The target is a TfoX N-terminal domain-containing protein from Agrococcus.

Target sequence: MPNRPETLERILAALDPLPIRLQSMFGEHALYCDDRIFAFVCDDTLLLKLVPEAAELTEPLARGEAYPGSKPYGIVEVDRLGDVDWLHETVQTIAATQVPKPRKPSAARSAKPGR

Starting minibinder sequence: MKRYLLVPKYEYDGKPKTLEREITEDELDYVLDFFLPEVFAKTNMFVYVYELSEDGKEKNFVFNEYIPKEQ

All structures and binding effects described here are computed predictions, not experimental measurements.

## Variant 1: D33E

The starting design serves as the first template. Its D33, on helix 1, forms salt bridges with target K104 and R115. D33E leaves predicted affinity essentially unchanged and is not kept. Glutamate pairs only with K104, suggesting that the bridge from this position to R115 is dispensable.

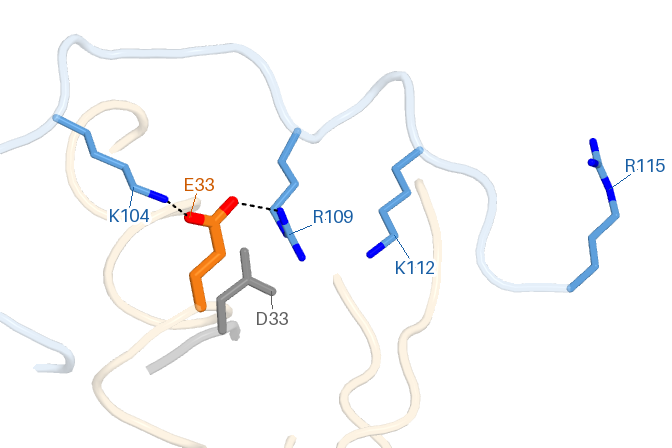
D33E, with the old side chain in gray, the new one in orange, and target K104, R109, K112 and R115 in blue. These views use one predicted model apiece and draw its polar contacts as dashes; the text follows the consensus of the predictions, so the two can differ.

## Variant 2: E38F

E38F replaces a helix glutamate that rests against target F40 and pairs with target K49 and K71. The substitution is predicted to destabilize the complex severely, so E38 stays. No reliable bound structure emerges, but phenylalanine cannot balance the lysines' positive charges, a likely reason for the loss.

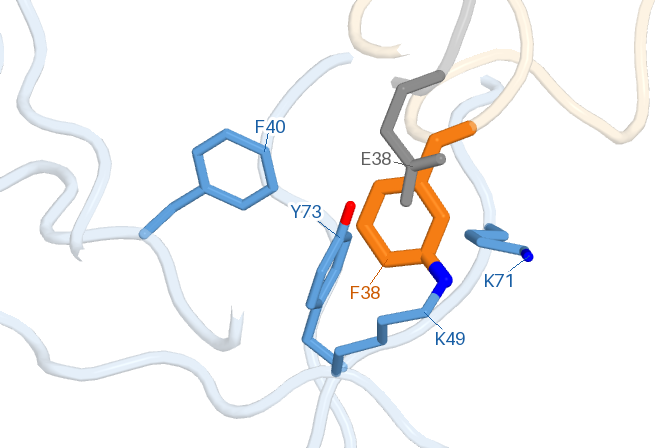
E38F beside target F40, K49, K71 and Y73.

## Variant 3: Y12A, D13Y and K17Y

Y12A removes a strand 1 ring lying against target P68 and G69. D13Y, in the adjoining loop, and K17Y, on strand 2, replace residues without lasting target contacts. Predicted affinity is higher, and this variant becomes the template.

A12 only grazes the target, while Y13 covers target E65, P68 and G69 and hydrogen-bonds to E65. Binder Y17 also meets P68. Aromatic rings stack well on proline and on the exposed backbone at glycine, which may explain the gain, though no single substitution can be credited.

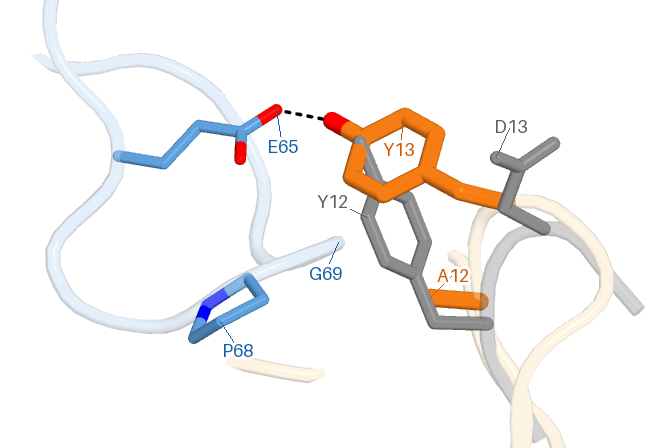
Y12A and D13Y near target E65, P68 and G69.

## Variant 4: V39Q

V39Q changes a helix valine that touches target F40 and shares a backbone hydrogen bond with target K71. The calculation disfavors it, and V39 is retained. Glutamine keeps the backbone bond and hydrogen-bonds to target Y73, but neither it nor binder E38 now contacts target F40. The polar gain apparently fails to repay the lost packing.

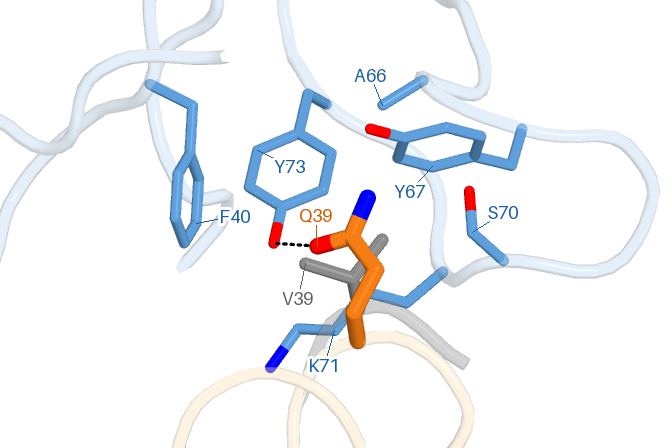
V39Q with target F40, Y67, K71 and Y73.

## Variant 5: L19I, E27Y and F35W

L19I alters a strand 2 residue touching target F26 and Y67. On the helix, E27Y replaces a hydrogen-bond partner of the F26 backbone, and F35W enlarges a ring seated against target M25, F26 and F40. Together they are predicted to diminish binding sharply, and none is kept.

I19 retains only Y67, Y27 bonds to the backbone of target S24, and W35 trades F26 for target E28. Binder P8, V31 and L36 also lose F26. Disrupted packing around that ring is the probable cause, although the individual effects cannot be separated.

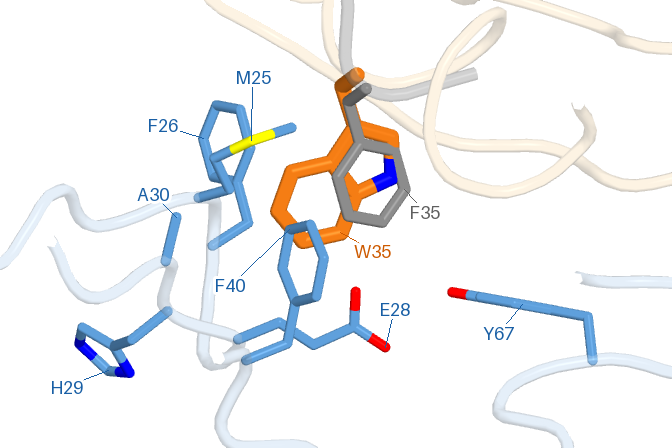
F35W among target M25, F26, E28 and F40.

## Variant 6: R21L, D29Y and E38Y

R21L replaces a strand 2 arginine that lies against target F26 and hydrogen-bonds to target Y67. D29Y and E38Y replace helix residues paired with target R109 and with target K49 and K71, respectively. Predicted affinity is far lower, and the template stands. The model cannot place this binder with confidence. Removing the E38 charge could be sufficient, as E38F suggests, but the other substitutions may contribute.

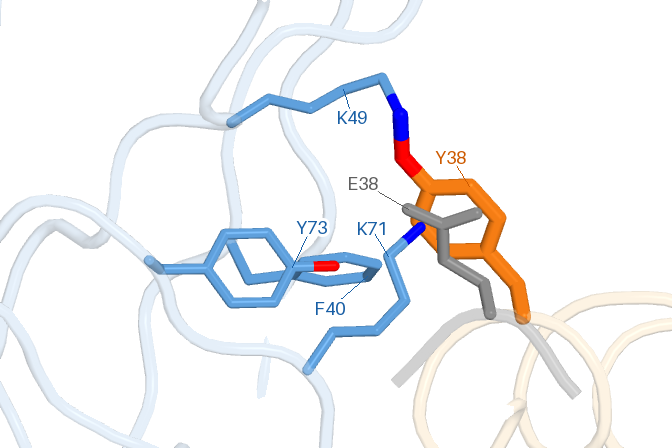
E38Y beside target F40, K49, K71 and Y73.

## Variant 7: Y10I

Binder Y10, on strand 1, hydrogen-bonds to the backbone of target P68. Y10I is predicted to destabilize the complex and is set aside. Isoleucine scarcely reaches P68, and its side chain cannot form that bond. New contacts from binder A12, Y17 and T43 to the same target loop seem not to compensate.

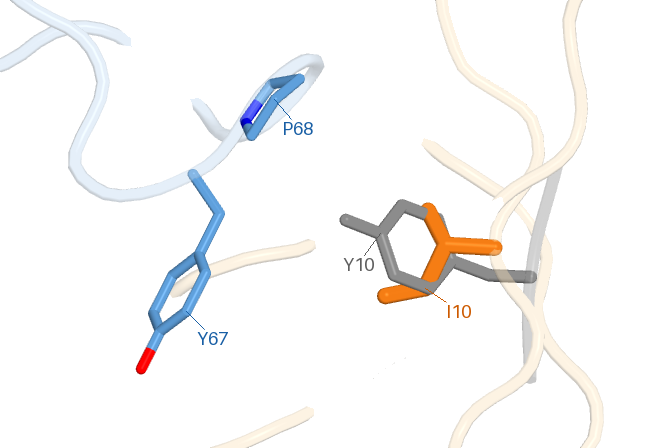
Y10I next to target Y67 and P68.

## Variant 8: V39H

V39H puts an imidazole ring in place of the helix valine that contacts target F40. Predicted affinity is lower, so valine stays. Histidine preserves that contact and the backbone bond to target K71, and adds hydrogen bonds to target E28 and Y73, while binder L19 loses target F26. Taken with V39Q, this suggests that larger polar side chains cost more to accommodate here than their hydrogen bonds return.

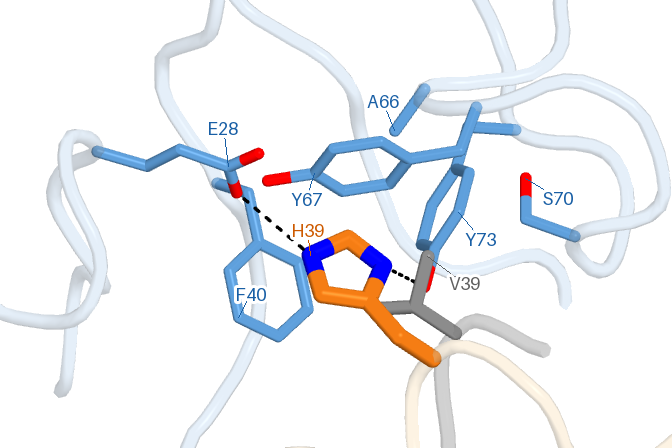
V39H among target E28, F40, Y67 and Y73.

## Variant 9: Y10F

Y10F removes only the hydroxyl from the strand 1 tyrosine bonded to the backbone of target P68. It is predicted to diminish binding, and Y10 remains. Phenylalanine makes only marginal contact with P68. Since both isoleucine and phenylalanine fall short, the hydroxyl's hydrogen bond is probably what this position contributes.

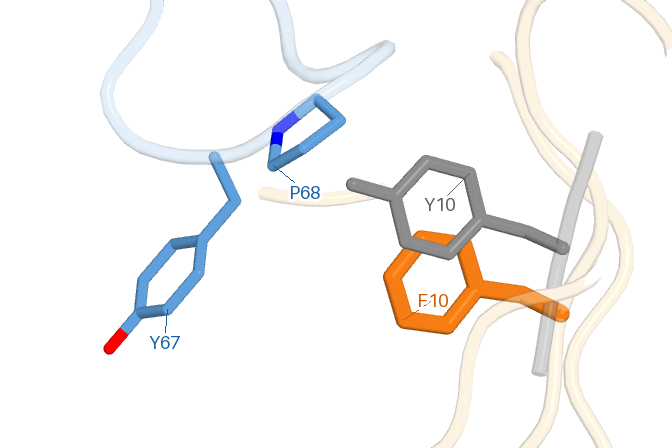
Y10F next to target Y67 and P68.

## Variant 10: F34S

On the helix, F34 leans against target I37 and K101. F34S has little effect on predicted affinity, and the template keeps phenylalanine. Serine makes no persistent contact, and binder P8, L19 and L36 lose target F26. Binder E27 and V31 gain target M25, however, and binder Y30 gains target Y32, which may offset the losses.

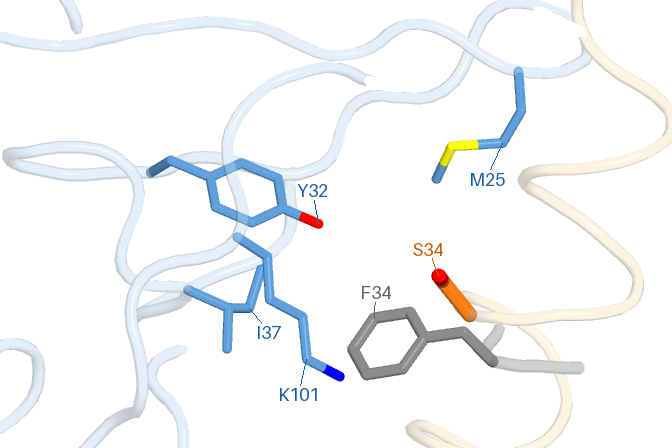
F34S with target M25, Y32, I37 and K101.

## Variant 11: T43V

Binder T43, in the loop after the helix, just brushes target G69. T43V, which swaps a hydroxyl for a methyl, is predicted to boost binding and enters the template. Valine touches G69 just as lightly, while binder E38 gains a hydrogen bond to target Y73. Direct contacts at position 43 do not explain the gain; valine may help settle the loop.

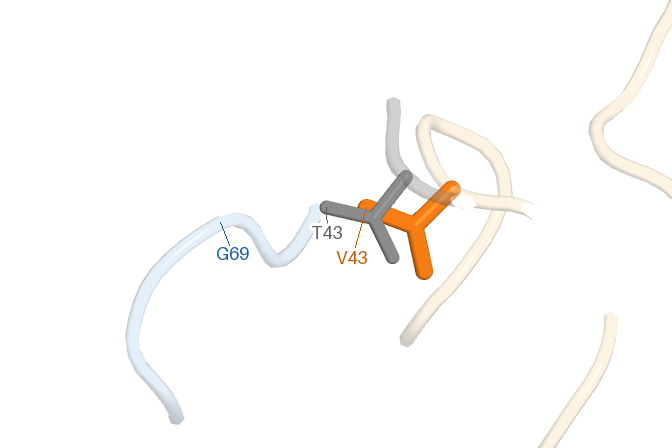
T43V near target G69.

## Variant 12: N64T

N64T changes a strand 4 residue in glancing contact with target K112, G114 and R115. The calculation shows no clear preference, so N64 stays. Threonine has no consistent target partner, suggesting that this position contributes little.

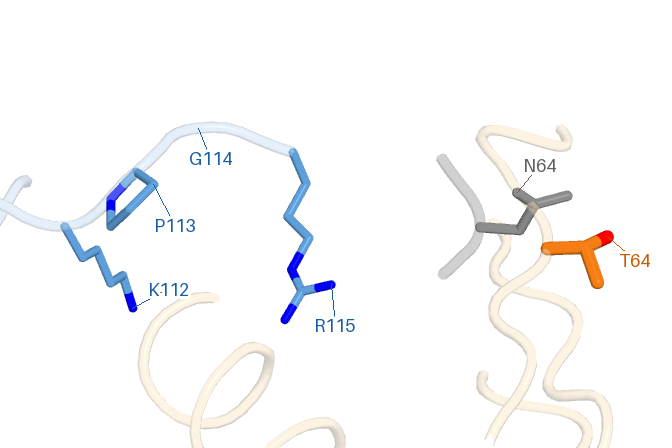
N64T alongside target K112, P113, G114 and R115.

## Variant 13: F35L, L36S and F40Y

F35L shrinks the helix residue touching target M25, F26 and F40, and L36S puts a polar group at a neighboring F26 contact. F40Y adds a hydroxyl to the binder's own F40, a loop residue against target Y67. The combination is strongly disfavored by the calculation and is dropped. No dependable binding geometry results. Thinner hydrophobic packing around target F26 is a plausible cause, but no substitution is tested alone.

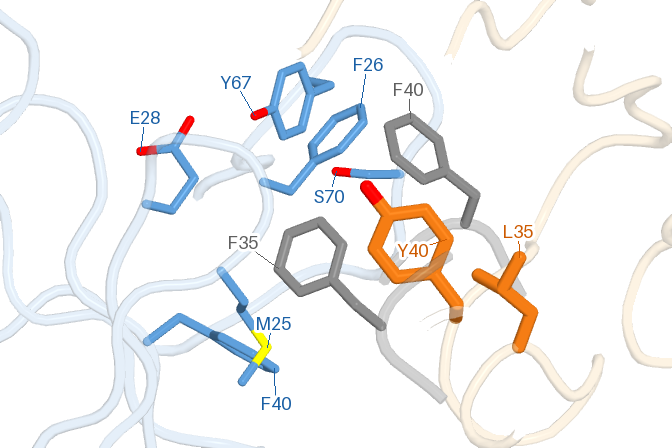
F40Y and F35L, laid onto the template's pose, with target M25, F26, F40 and Y67.

## Variant 14: Y13K

Y13K replaces the loop tyrosine that hydrogen-bonds to target E65 and covers target P68 and G69. Predicted affinity is lower, and Y13 is retained. Although lysine could in principle pair with E65, it forms no lasting contact. A flat ring appears to suit this surface better than a flexible, charged chain.

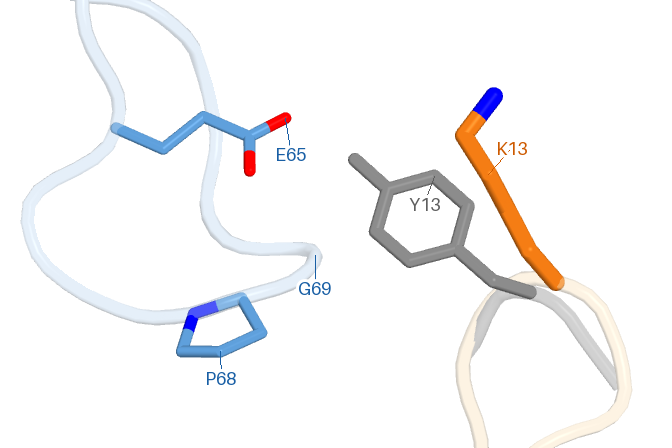
Y13K near target E65, P68 and G69.

## Variant 15: V43G

V43G removes the loop side chain that grazes target G69. It is predicted to destabilize the complex, so V43 stays. Glycine loses that contact, and farther away binder P8 and L19 leave target F26 while binder R21 loses its bond to the F26 backbone. A more flexible loop may shift the binder's seating, consistent with a structural role for valine.

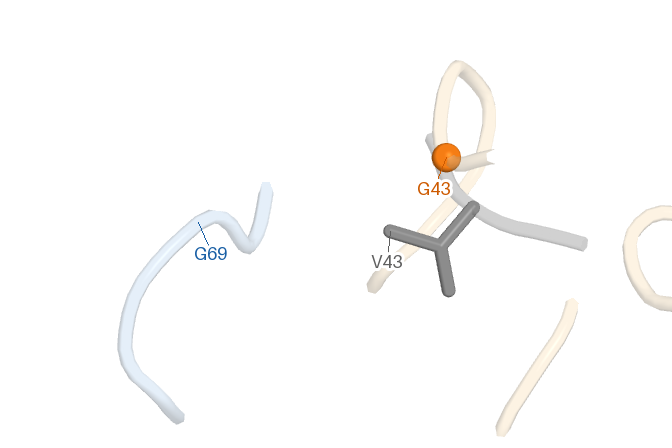
V43G near target G69.

## Variant 16: R21H

In this template, R21 on strand 2 lies against target F26, hydrogen-bonds to its backbone and forms a salt bridge with target E28. R21H is disfavored by the calculation and is not adopted. Histidine preserves both F26 interactions but, being shorter and mostly uncharged, gives up the bridge, which likely accounts for the decline.

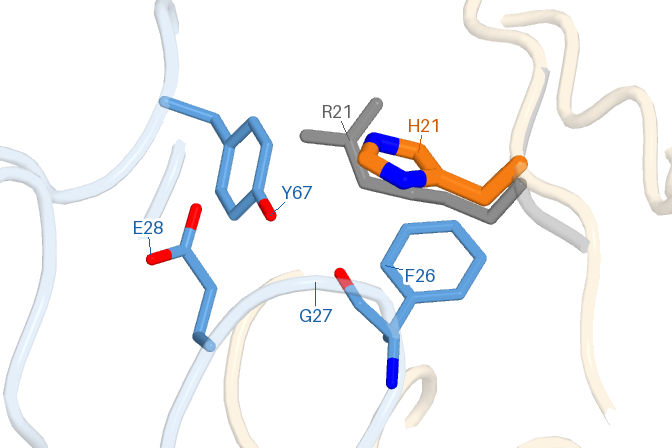
R21H with target F26, G27, E28 and Y67.

## Variant 17: F46I

Binder F46, on strand 3, has no sustained contact with the target. F46I leaves predicted binding about the same, and the template is unchanged. Isoleucine likewise stays out of the interface, which fits the neutral result.

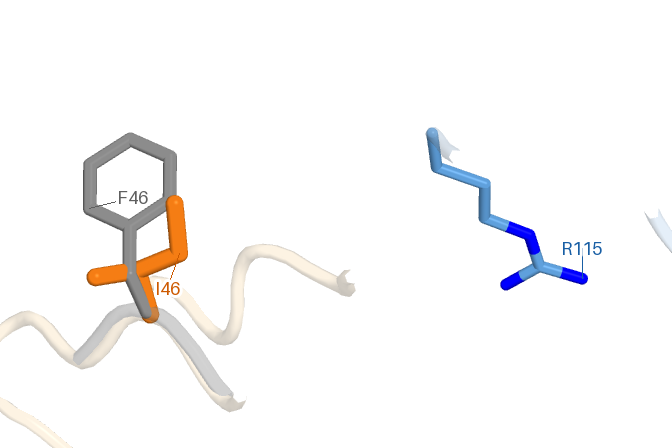
F46I shown with target R115.

## Variant 18: Y30L

Y30L replaces a helix tyrosine resting on target M25. It is predicted to stabilize the complex and is carried forward. Leucine keeps M25 and adds target Q23, perhaps because a smaller aliphatic group fits more closely against this strand. Binder E38 loses its hydrogen bond to target Y73, so that bond appears dispensable.

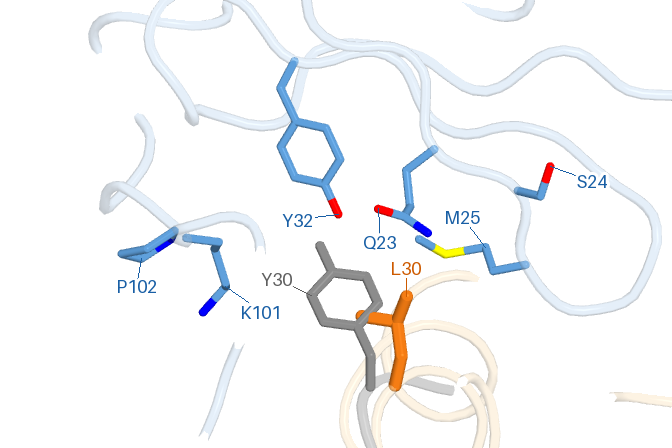
Y30L beside target Q23, M25, Y32 and K101.

## What the predictions favor

The best design is variant 18, which carries Y12A, D13Y, K17Y, Y30L and T43V. Its predicted affinity is far higher than that of the starting design, and its interface is modelled with confidence.

Final sequence: MKRYLLVPKYEAYGKPYTLEREITEDELDLVLDFFLPEVFAKVNMFVYVYELSEDGKEKNFVFNEYIPKEQ

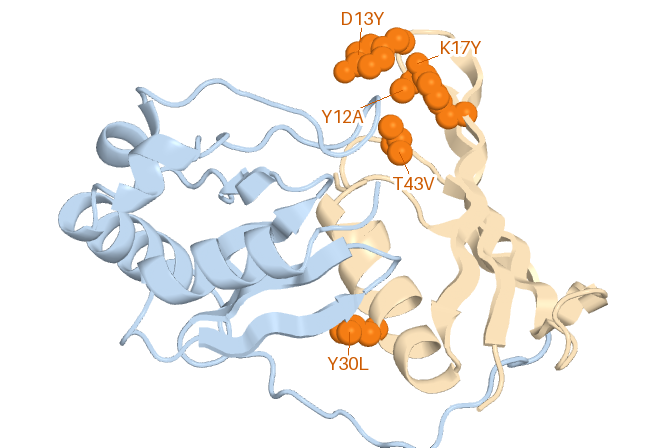
The final complex, with the target in pale blue, the binder in pale orange and side chains that differ from the start as orange spheres.

The predictions favor a hydrophobic surface around target M25, F26 and F40, supplied by binder L6, P8, L19, L30, V31, F35, L36 and V39. Leucine is preferred to tyrosine at position 30, and compact valine to larger polar residues at 39. Beside this surface, the binder benefits from complementary charges: R21 for target E28, and E38 for target K49 and K71.

The target loop from E65 to G69 favors tyrosines, with binder Y10 offering a hydroxyl and Y13 both a ring and a hydrogen bond. Binder Y17 joins them, although its separate value is untested. Valine is preferred at binder position 43 despite minimal contact, while positions 33, 34, 46 and 64 tolerate the substitutions tried.

The calculations argue against removing the charge at binder position 21 or 38, placing glycine at 43, or changing several residues around target F26 at once. They also caution against trading well-fitted nonpolar packing for extra hydrogen bonds.